The target is a ribosome hibernation-promoting factor of the HPF/YfiA family, from Betaproteobacteria. Its binding site is a mostly helical surface where aromatic side chains lie among charged ones, and the binder is a 126-residue nanobody.

Target sequence: MMQLDIQTNGFSITEGIRHYTTQRMQFALDRNDGQIIHARVSLADINGPRGGIDKRCQINLALVGQNNIVIEDTEADLYVAIDRASGRCERTLVRRLERLRQHSHDSATIKLADEE

Starting nanobody: EVQLVESGGGLVQAGDSLRLSCTASGRPVEFLNVAWFRQAPGKEREFVSVIRAPRGTTDYADSVRGRFSISADSAKNTVYLQMNSLKPEDTAVYYCAVLRGYVDDLDEIAEEVKHWGQGTQVTVSS

Co-folded model of the target and the binder:
């Protein structure tokens, strides 16, 4: 099970926000759970009472044997920020894992050619 | 992991109505952004409709706006596409899809698909 920590700044977390964030993060990351040490989601109201485009979702993934992935999205709607950030987080993770797999294949191919 | 199963396709006559179902498993549908696409013979897969979590906001391709309606039933974990006033040009394989996240721009929705269903055939005869 992936360790998921959710924190808020500028508003009180509700069970609705916690549940939605948990569901979105599990949906985004469950296929690659073995590559993730932990995930932290920081939800903030940047401007506080002023309002505007001011709900930020920041996701920090700590990965096995790799640098962290950090994704940030700011929207007028917190749920939209969570949705977009989690989706971008998954896309970034998948692209990074695919590049590593491709580099491993390229290295193996080069070694075979050298031995011939 | 989310899986999608479409059903409800069939052969109907022009002017008829038909309701497609997309039943999700693995995650509650109220946390998913779900879209319908269709692919007519010899054409590329095209966007039809989307329903977005958590508020259930919807959008439609211009070609179906006013005729098709997308909805969700959380108790059945199912997204529906109600298709009214069907035309022969609506003949296609219809696919449901779940998106990675929220997408405003309908032209970008296909790029954000995480999982495709297997499709259900709709045939509208003259």
């Amino acid at each position: 099970m992936m360790q998921l920590d959710i924190q808020t700044n500028g508003f009180s977390i509700t069970e609705g926000i916690r549940h939605y964030t948990t569901q979105r993060m599990q949906f985004a990351l469950d296929r690659n759970d073995g590559q993730i040490i932990h995930a932290r989601v920081s939800l903030a109201d940047i401007n506080g009472p002023r309002g505007g485009i001011d709900k930020r979702c920041q996701i920090n993934l700590a990965l096995v044997g790799q640098n962290n992935i950090v994704i940030e999205d700011t929207e007028a709607d917190l749920y939209v920020a969570i949705d977009r950030a989690s989706g971008r987080c998954e896309r970034t993770l998948v692209r990074r894992l695919e590049r590593l797999r491709q580099h491993s294949h390229d290295s193996a191919t080069i070694k075979l050619a050298d031995e011939e | 992991e989310v899986q999608l199963v479409e059903s409800g396709g069939g052969l109907v006559q022009a002017g008829d109505s038909l309701r497609l179902s997309c039943t999700a498993s693995g995650r509650p549908v109220e946390f998913l952004n779900v879209a319908w696409f269709r692919q007519a013979p010899g054409k590329e897969r095209e966007f039809v409709s989307v329903i977005r979590a958590p508020r259930g906001t919807t959008d439609y391709a211009d070609s179906v706006r006013g005729r098709f309606s997308i909805s969700a039933d959380s108790a059945k974990n199912t997204v529906y596409l109600q298709m009214n006033s069907l035309k022969p040009e609506d003949t296609a394989v219809y696919y449901c899809a779940v998106l990675r996240g929220y997408v405003d721009d309908l032209d970008e929705i296909a790029e954000e698909v995480k999982h495709w269903g297997q499709g259900t055939q709709v045939t509208v005869s003259s």

All structures and binding effects here are model predictions, and experiments might show otherwise. Residues are numbered sequentially along each chain, not by an antibody scheme.

At the outset, the nanobody's Val2, Leu32, Val98 and Lys114 gather around target Phe27. The CDR1 and CDR2 loops meet target Tyr20, while CDR3 lies along the target from Val80 to Arg91. Each variant is made from the running best, initially this design, and compared with it.

## D104S

Asp104 in CDR3 forms a salt bridge with target Arg84. For this binder, D104S is predicted to be roughly binding-neutral, and it is not kept. Serine hydrogen-bonds to the same arginine, and binder Ala53 gains contact with target Tyr20. A neutral polar group apparently stands in for the charge.

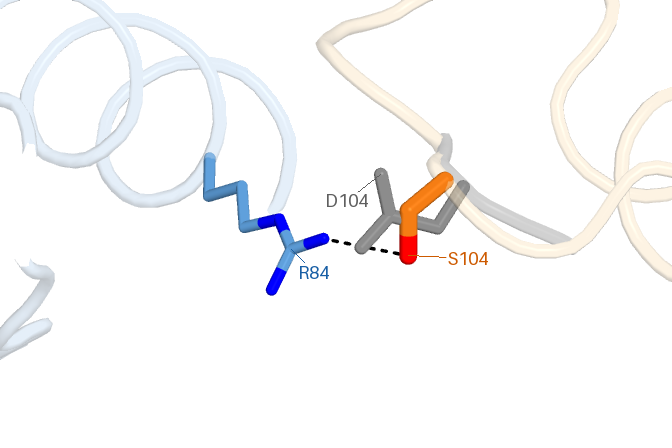
D104S beside target Arg84, with the old side chain gray, the new one orange and the target blue. Throughout, dashed lines are the polar contacts of just the one model drawn; some don't hold up in repeat predictions, and the text doesn't count them.

## V98M

Val98, at the base of CDR3, rests against target Phe27. Modelling V98M suggests much poorer binding, so valine stays. Methionine still touches the ring, and binder Arg100 trades packing for a salt bridge with target Glu90. These contacts do not explain the loss, though a long, flexible side chain may fit less well than a compact one.

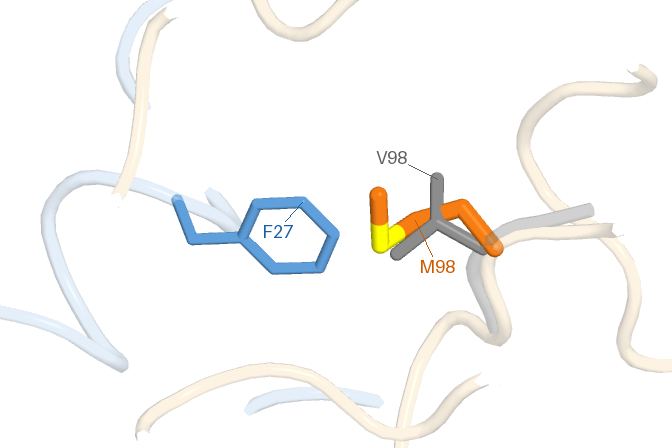
V98M beside target Phe27.

## R100K + K114D

In CDR3, Arg100 makes a backbone hydrogen bond to target Arg24 and lies against Glu90, near Arg91. Binder Lys114 touches target Phe27, hydrogen-bonds to its backbone and pairs with Glu90. With R100K + K114D introduced, predicted affinity falls steeply, and the pair is dropped. No reliable bound structure emerges. An aspartate facing target Glu90 would plausibly turn attraction into repulsion, but the swaps are not tested separately.

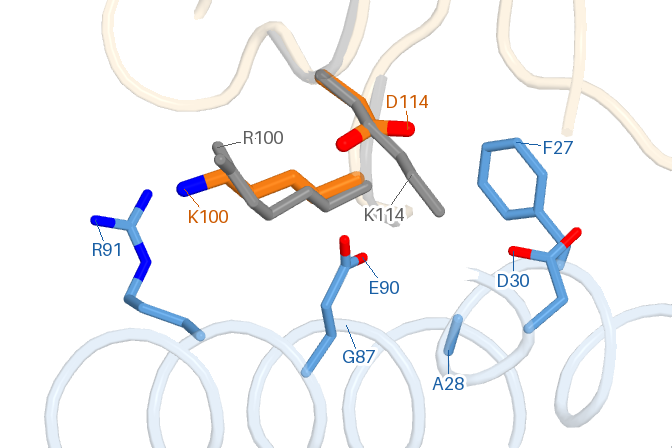
R100K + K114D laid onto the earlier pose, with target Phe27, Asp30, Glu90 and Arg91.

## R27S + E111Q

Arg27 in CDR1 packs and hydrogen-bonds with target Gln26 and forms a salt bridge to Asp30, while Glu111 in CDR3 only grazes target Arg91. For the R27S + E111Q variant, computed affinity declines sharply, and the running best stands. The nanobody cannot be placed with confidence. Losing the arginine's contacts seems the likelier cause, although either swap may contribute.

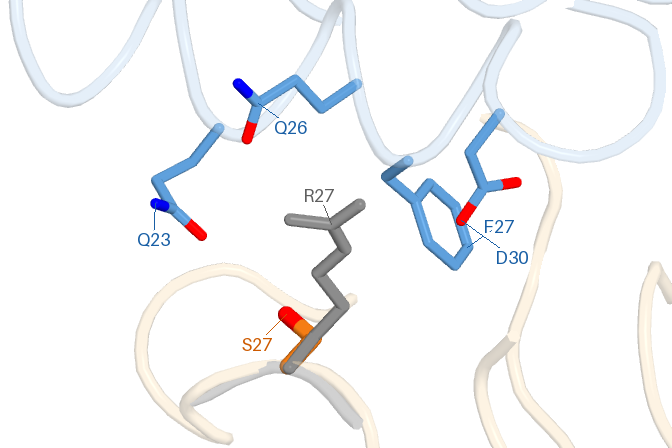
R27S laid onto the earlier pose, with target Gln23, Gln26, Phe27 and Asp30.

## L99K + D104K

Leu99 in CDR3 hardly reaches target Phe27, and binder Asp104 pairs with target Arg84. For this binder, L99K + D104K is predicted to hinder binding and is set aside. Lys99 remains peripheral and Lys104 finds no steady partner. Binder Arg100 gains a salt bridge to target Glu90, and binder His115 meets target Phe27. Adding positive charge near target Arg84 may outweigh those gains.

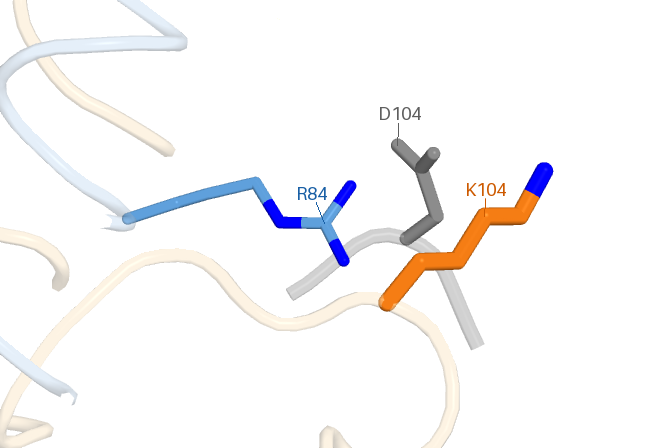
D104K beside target Arg84.

## L99W + D104E

The same CDR3 residues change again: Leu99 at the fringe of target Phe27, and Asp104 opposite target Arg84. Modelling L99W + D104E suggests far poorer binding, and neither swap is kept. There is no dependable pose to inspect. Since glutamate preserves the charge, the bulky tryptophan is a reasonable suspect, though unproven.

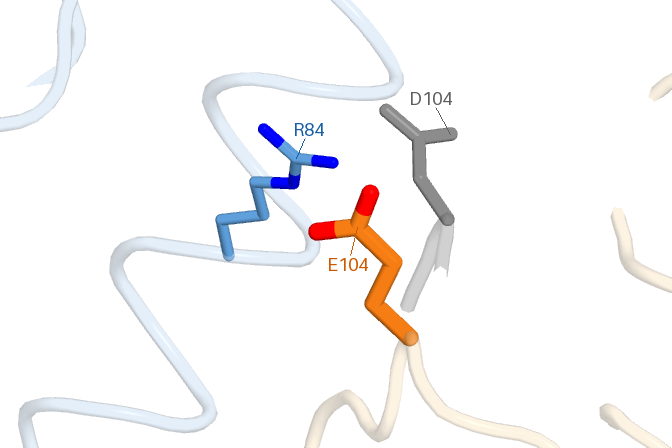
D104E beside target Arg84.

## L32S + Y102L

Leu32 in CDR1 presses on target Phe27, and Tyr102 in CDR3 covers target Val80, Asp83 and Arg84. With L32S + Y102L introduced, predicted affinity falls a long way, so both originals stay. Ser32 has no stable contact and Leu102 misses target Arg84. Binder Val2 and Arg27 also lose hold of target Phe27 and Gln26, respectively. The smaller side chains probably leave both patches less well covered.

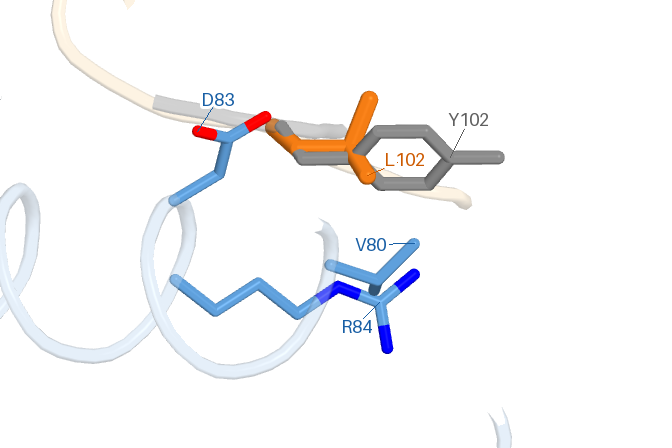
Y102L with target Val80, Asp83 and Arg84.

## V98L

Binder Val98, against target Phe27, now becomes leucine. For the V98L variant, computed affinity declines greatly, and valine is retained. Leucine still contacts the ring, so no lost contact explains the result. Taken with methionine, it suggests that hydrophobicity is not enough here and that valine's short, beta-branched shape matters.

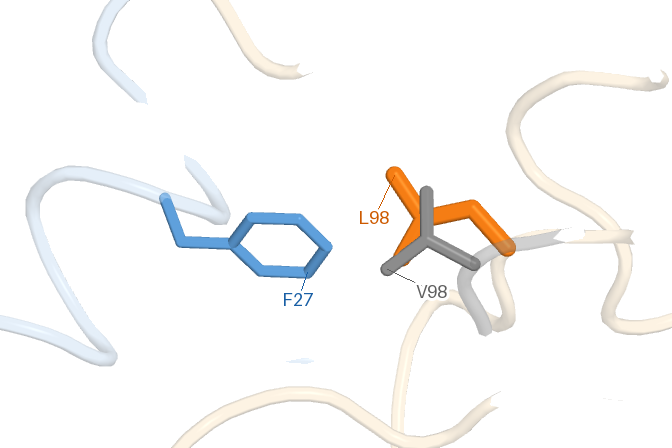
V98L beside target Phe27.

## G101T

Gly101 in CDR3 makes only glancing contact with target Arg24 and Asp83. For this binder, G101T is predicted to help binding, and the variant becomes the running best. Threonine hydrogen-bonds to the target backbone at Asp83 and Arg84. The benefit could come from those bonds, from filling empty space or from stiffening the loop.

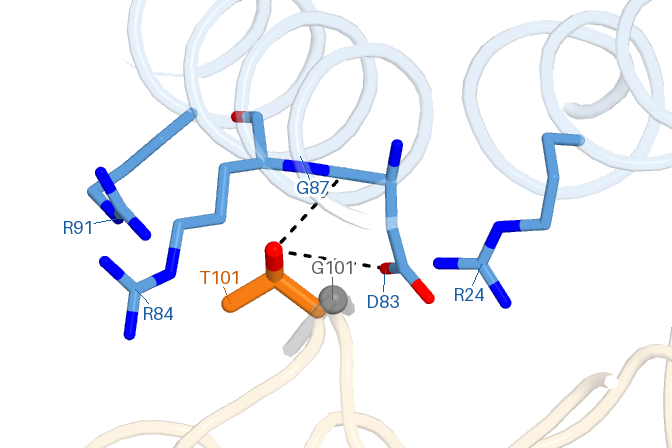
G101T with target Arg24, Asp83, Arg84, Gly87 and Arg91.

## F31I + P54G

Phe31 in CDR1 lies on target His19, Tyr20 and Gln23, with a backbone hydrogen bond to Arg24. Pro54 in CDR2 sits against target Tyr20 and Tyr79. Modelling F31I + P54G suggests better binding, and both swaps are carried forward.

Ile31 keeps the backbone bond and exchanges target His19 for packing against Arg24 and Phe27, while Gly54 nearly loses contact. Binder Arg27 and Pro28 now reach target Gln23, and binder Ala53 meets target Tyr20, though Thr101 loses its bond to target Arg84. The loops may settle more closely against the helix, but neither swap can be credited alone.

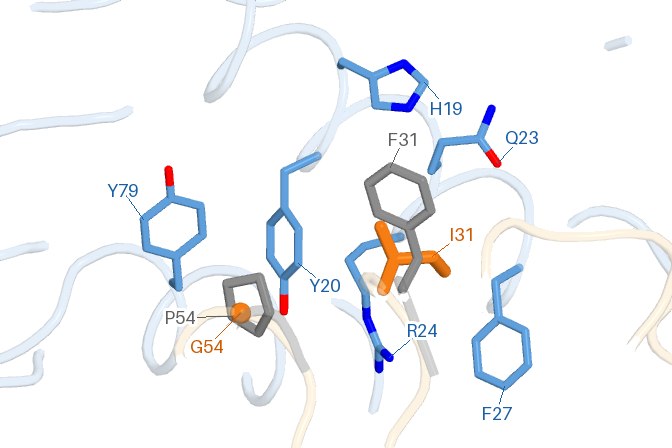
F31I + P54G with target His19, Tyr20, Gln23, Arg24, Phe27 and Tyr79.

## T101I

Binder Thr101 now hydrogen-bonds to the backbone and side chain of target Asp83. With T101I introduced, predicted affinity holds about steady, and threonine stays. Isoleucine leans on target Arg84, which also gains a salt bridge from binder Asp104. Packing can apparently replace hydrogen bonding here, so the advantage over glycine may lie in having a branched side chain.

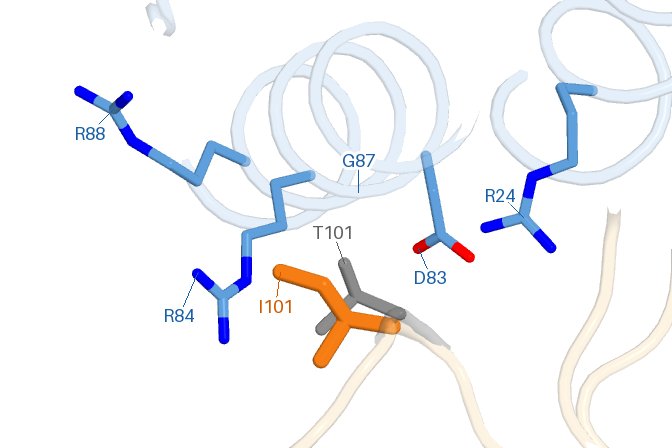
T101I with target Arg24, Asp83, Arg84, Gly87 and Arg88.

## L32N + R100K

Binder Leu32 touches target Phe27. Binder Arg100 has its backbone bond to target Arg24 and both packs and pairs with Glu90. For the L32N + R100K variant, expected affinity declines severely, and the pair is discarded. The bound arrangement is uncertain. A polar residue at 32 and lysine at 100 have each accompanied an earlier large loss, so either could be responsible.

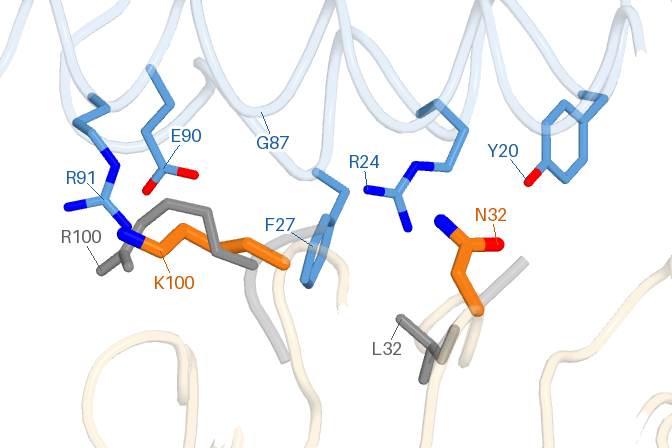
L32N + R100K laid onto the earlier pose, with target Arg24, Phe27, Glu90 and Arg91.

## I31Y + N33H

In CDR1, Ile31 contacts target Tyr20, Gln23, Arg24 and Phe27, while binder Asn33 hydrogen-bonds to target Asp83. For this binder, I31Y + N33H is predicted to help binding, giving a new running best.

Tyr31 recovers the contacts of the original phenylalanine, and His33 both bonds to and packs against target Asp83. Binder Asp104 pairs with target Arg84, while hydrogen bonds are lost from binder Arg27 to target Gln23 and from binder Thr101 and Tyr102 to target Asp83. Broader packing by the rings may account for the gain, though their shares are unknown.

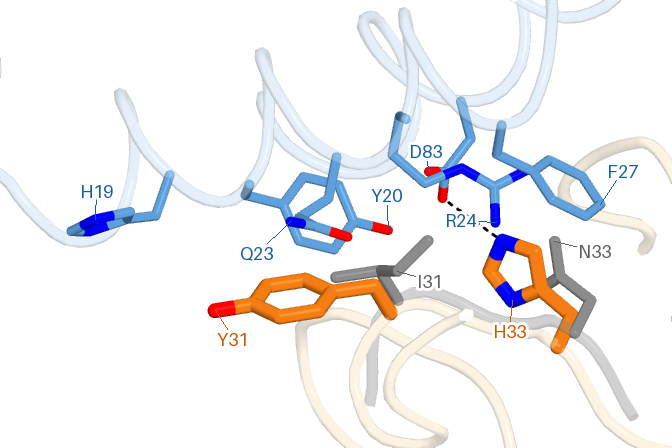
I31Y + N33H with target His19, Tyr20, Gln23, Arg24, Phe27 and Asp83.

## Y31T + Y102D

Binder Tyr31 covers target His19, Tyr20 and Gln23, and binder Tyr102 covers target Val80, Asp83 and Arg84. Modelling Y31T + Y102D suggests much poorer binding, so both tyrosines remain. No trustworthy pose results. The swaps remove broad packing surfaces and would put a negative charge near target Asp83, either of which could explain the loss.

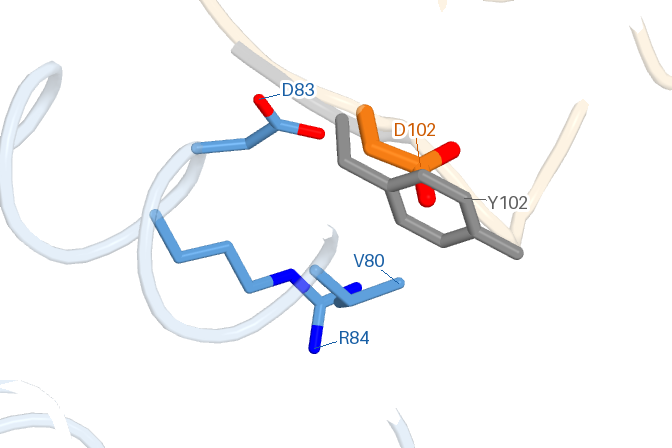
Y102D laid onto the earlier pose, with target Val80, Asp83 and Arg84.

## H33N + K114R

Binder His33 packs and hydrogen-bonds with target Asp83, while binder Lys114 spans target Phe27 and Glu90. With H33N + K114R introduced, computed affinity falls, and the running best is unchanged. Asn33 keeps the hydrogen bond without the packing. Arg114 preserves lysine's contacts but approaches target Arg31. Lost packing, charge repulsion or both may outweigh the hydrogen bonds gained elsewhere with target His19 and Asp83.

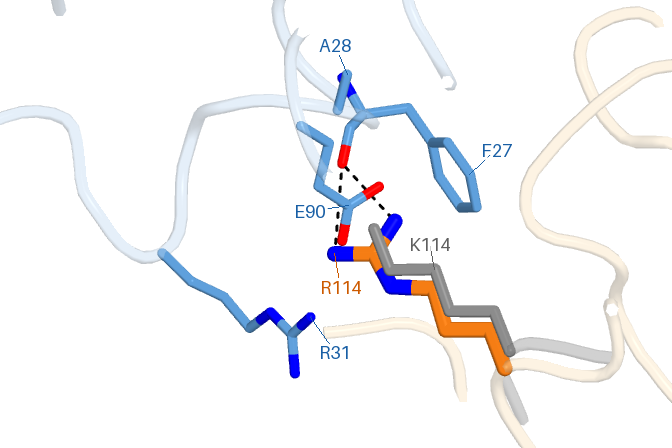
K114R with target Phe27, Ala28, Arg31 and Glu90.

## Y31F

Tyr31 in CDR1 rests on target His19, Tyr20 and Gln23, with a backbone bond to Arg24. For the Y31F variant, predicted affinity holds roughly steady, and tyrosine is kept. Phenylalanine makes the same contacts, which implies that the hydroxyl adds little.

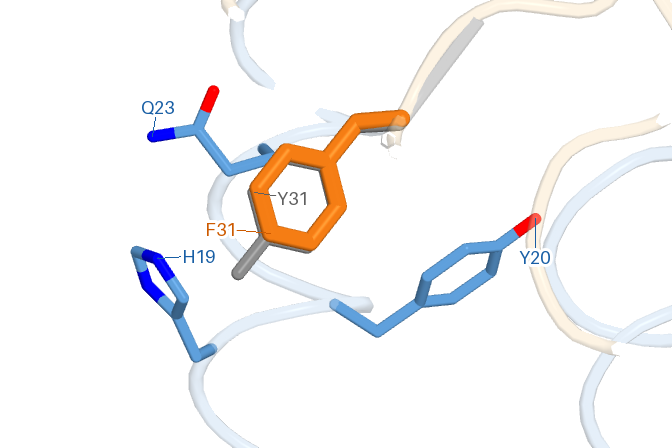
Y31F with target His19, Tyr20 and Gln23.

## The final design and the target's preferences

The overall best carries F31Y + N33H + P54G + G101T and is predicted, with a confidently modelled interface, to bind far better than the starting nanobody.

Final sequence: EVQLVESGGGLVQAGDSLRLSCTASGRPVEYLHVAWFRQAPGKEREFVSVIRAGRGTTDYADSVRGRFSISADSAKNTVYLQMNSLKPEDTAVYYCAVLRTYVDDLDEIAEEVKHWGQGTQVTVSS

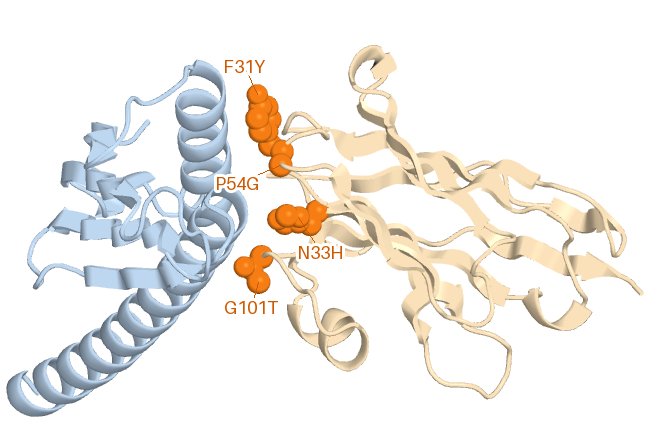
The final complex, with the target pale blue, the binder pale orange and side chains that differ from the start as orange spheres.

The predictions favor a close hydrophobic fit around target Phe27, with valine at binder position 98 and, on the evidence of paired swaps, leucine at 32. By target Tyr20, binder position 31 accepts tyrosine or phenylalanine about equally, and isoleucine also serves alongside Gly54. Around target Asp83, the favored binder residues are histidine at 33, threonine or isoleucine at 101 and tyrosine at 102, although only 101 is tested alone.

The favored design also matches charges, setting binder Arg27 against target Asp30 and binder Lys114 against target Glu90, and it retains Arg100. The salt bridge from binder Asp104 appears replaceable by a hydrogen bond. The clearest thing to avoid is a longer side chain at 98. Paired swaps also argue against small polar replacements for the binder's packing residues, lysine or tryptophan at 99, and charges that face like charges on the target.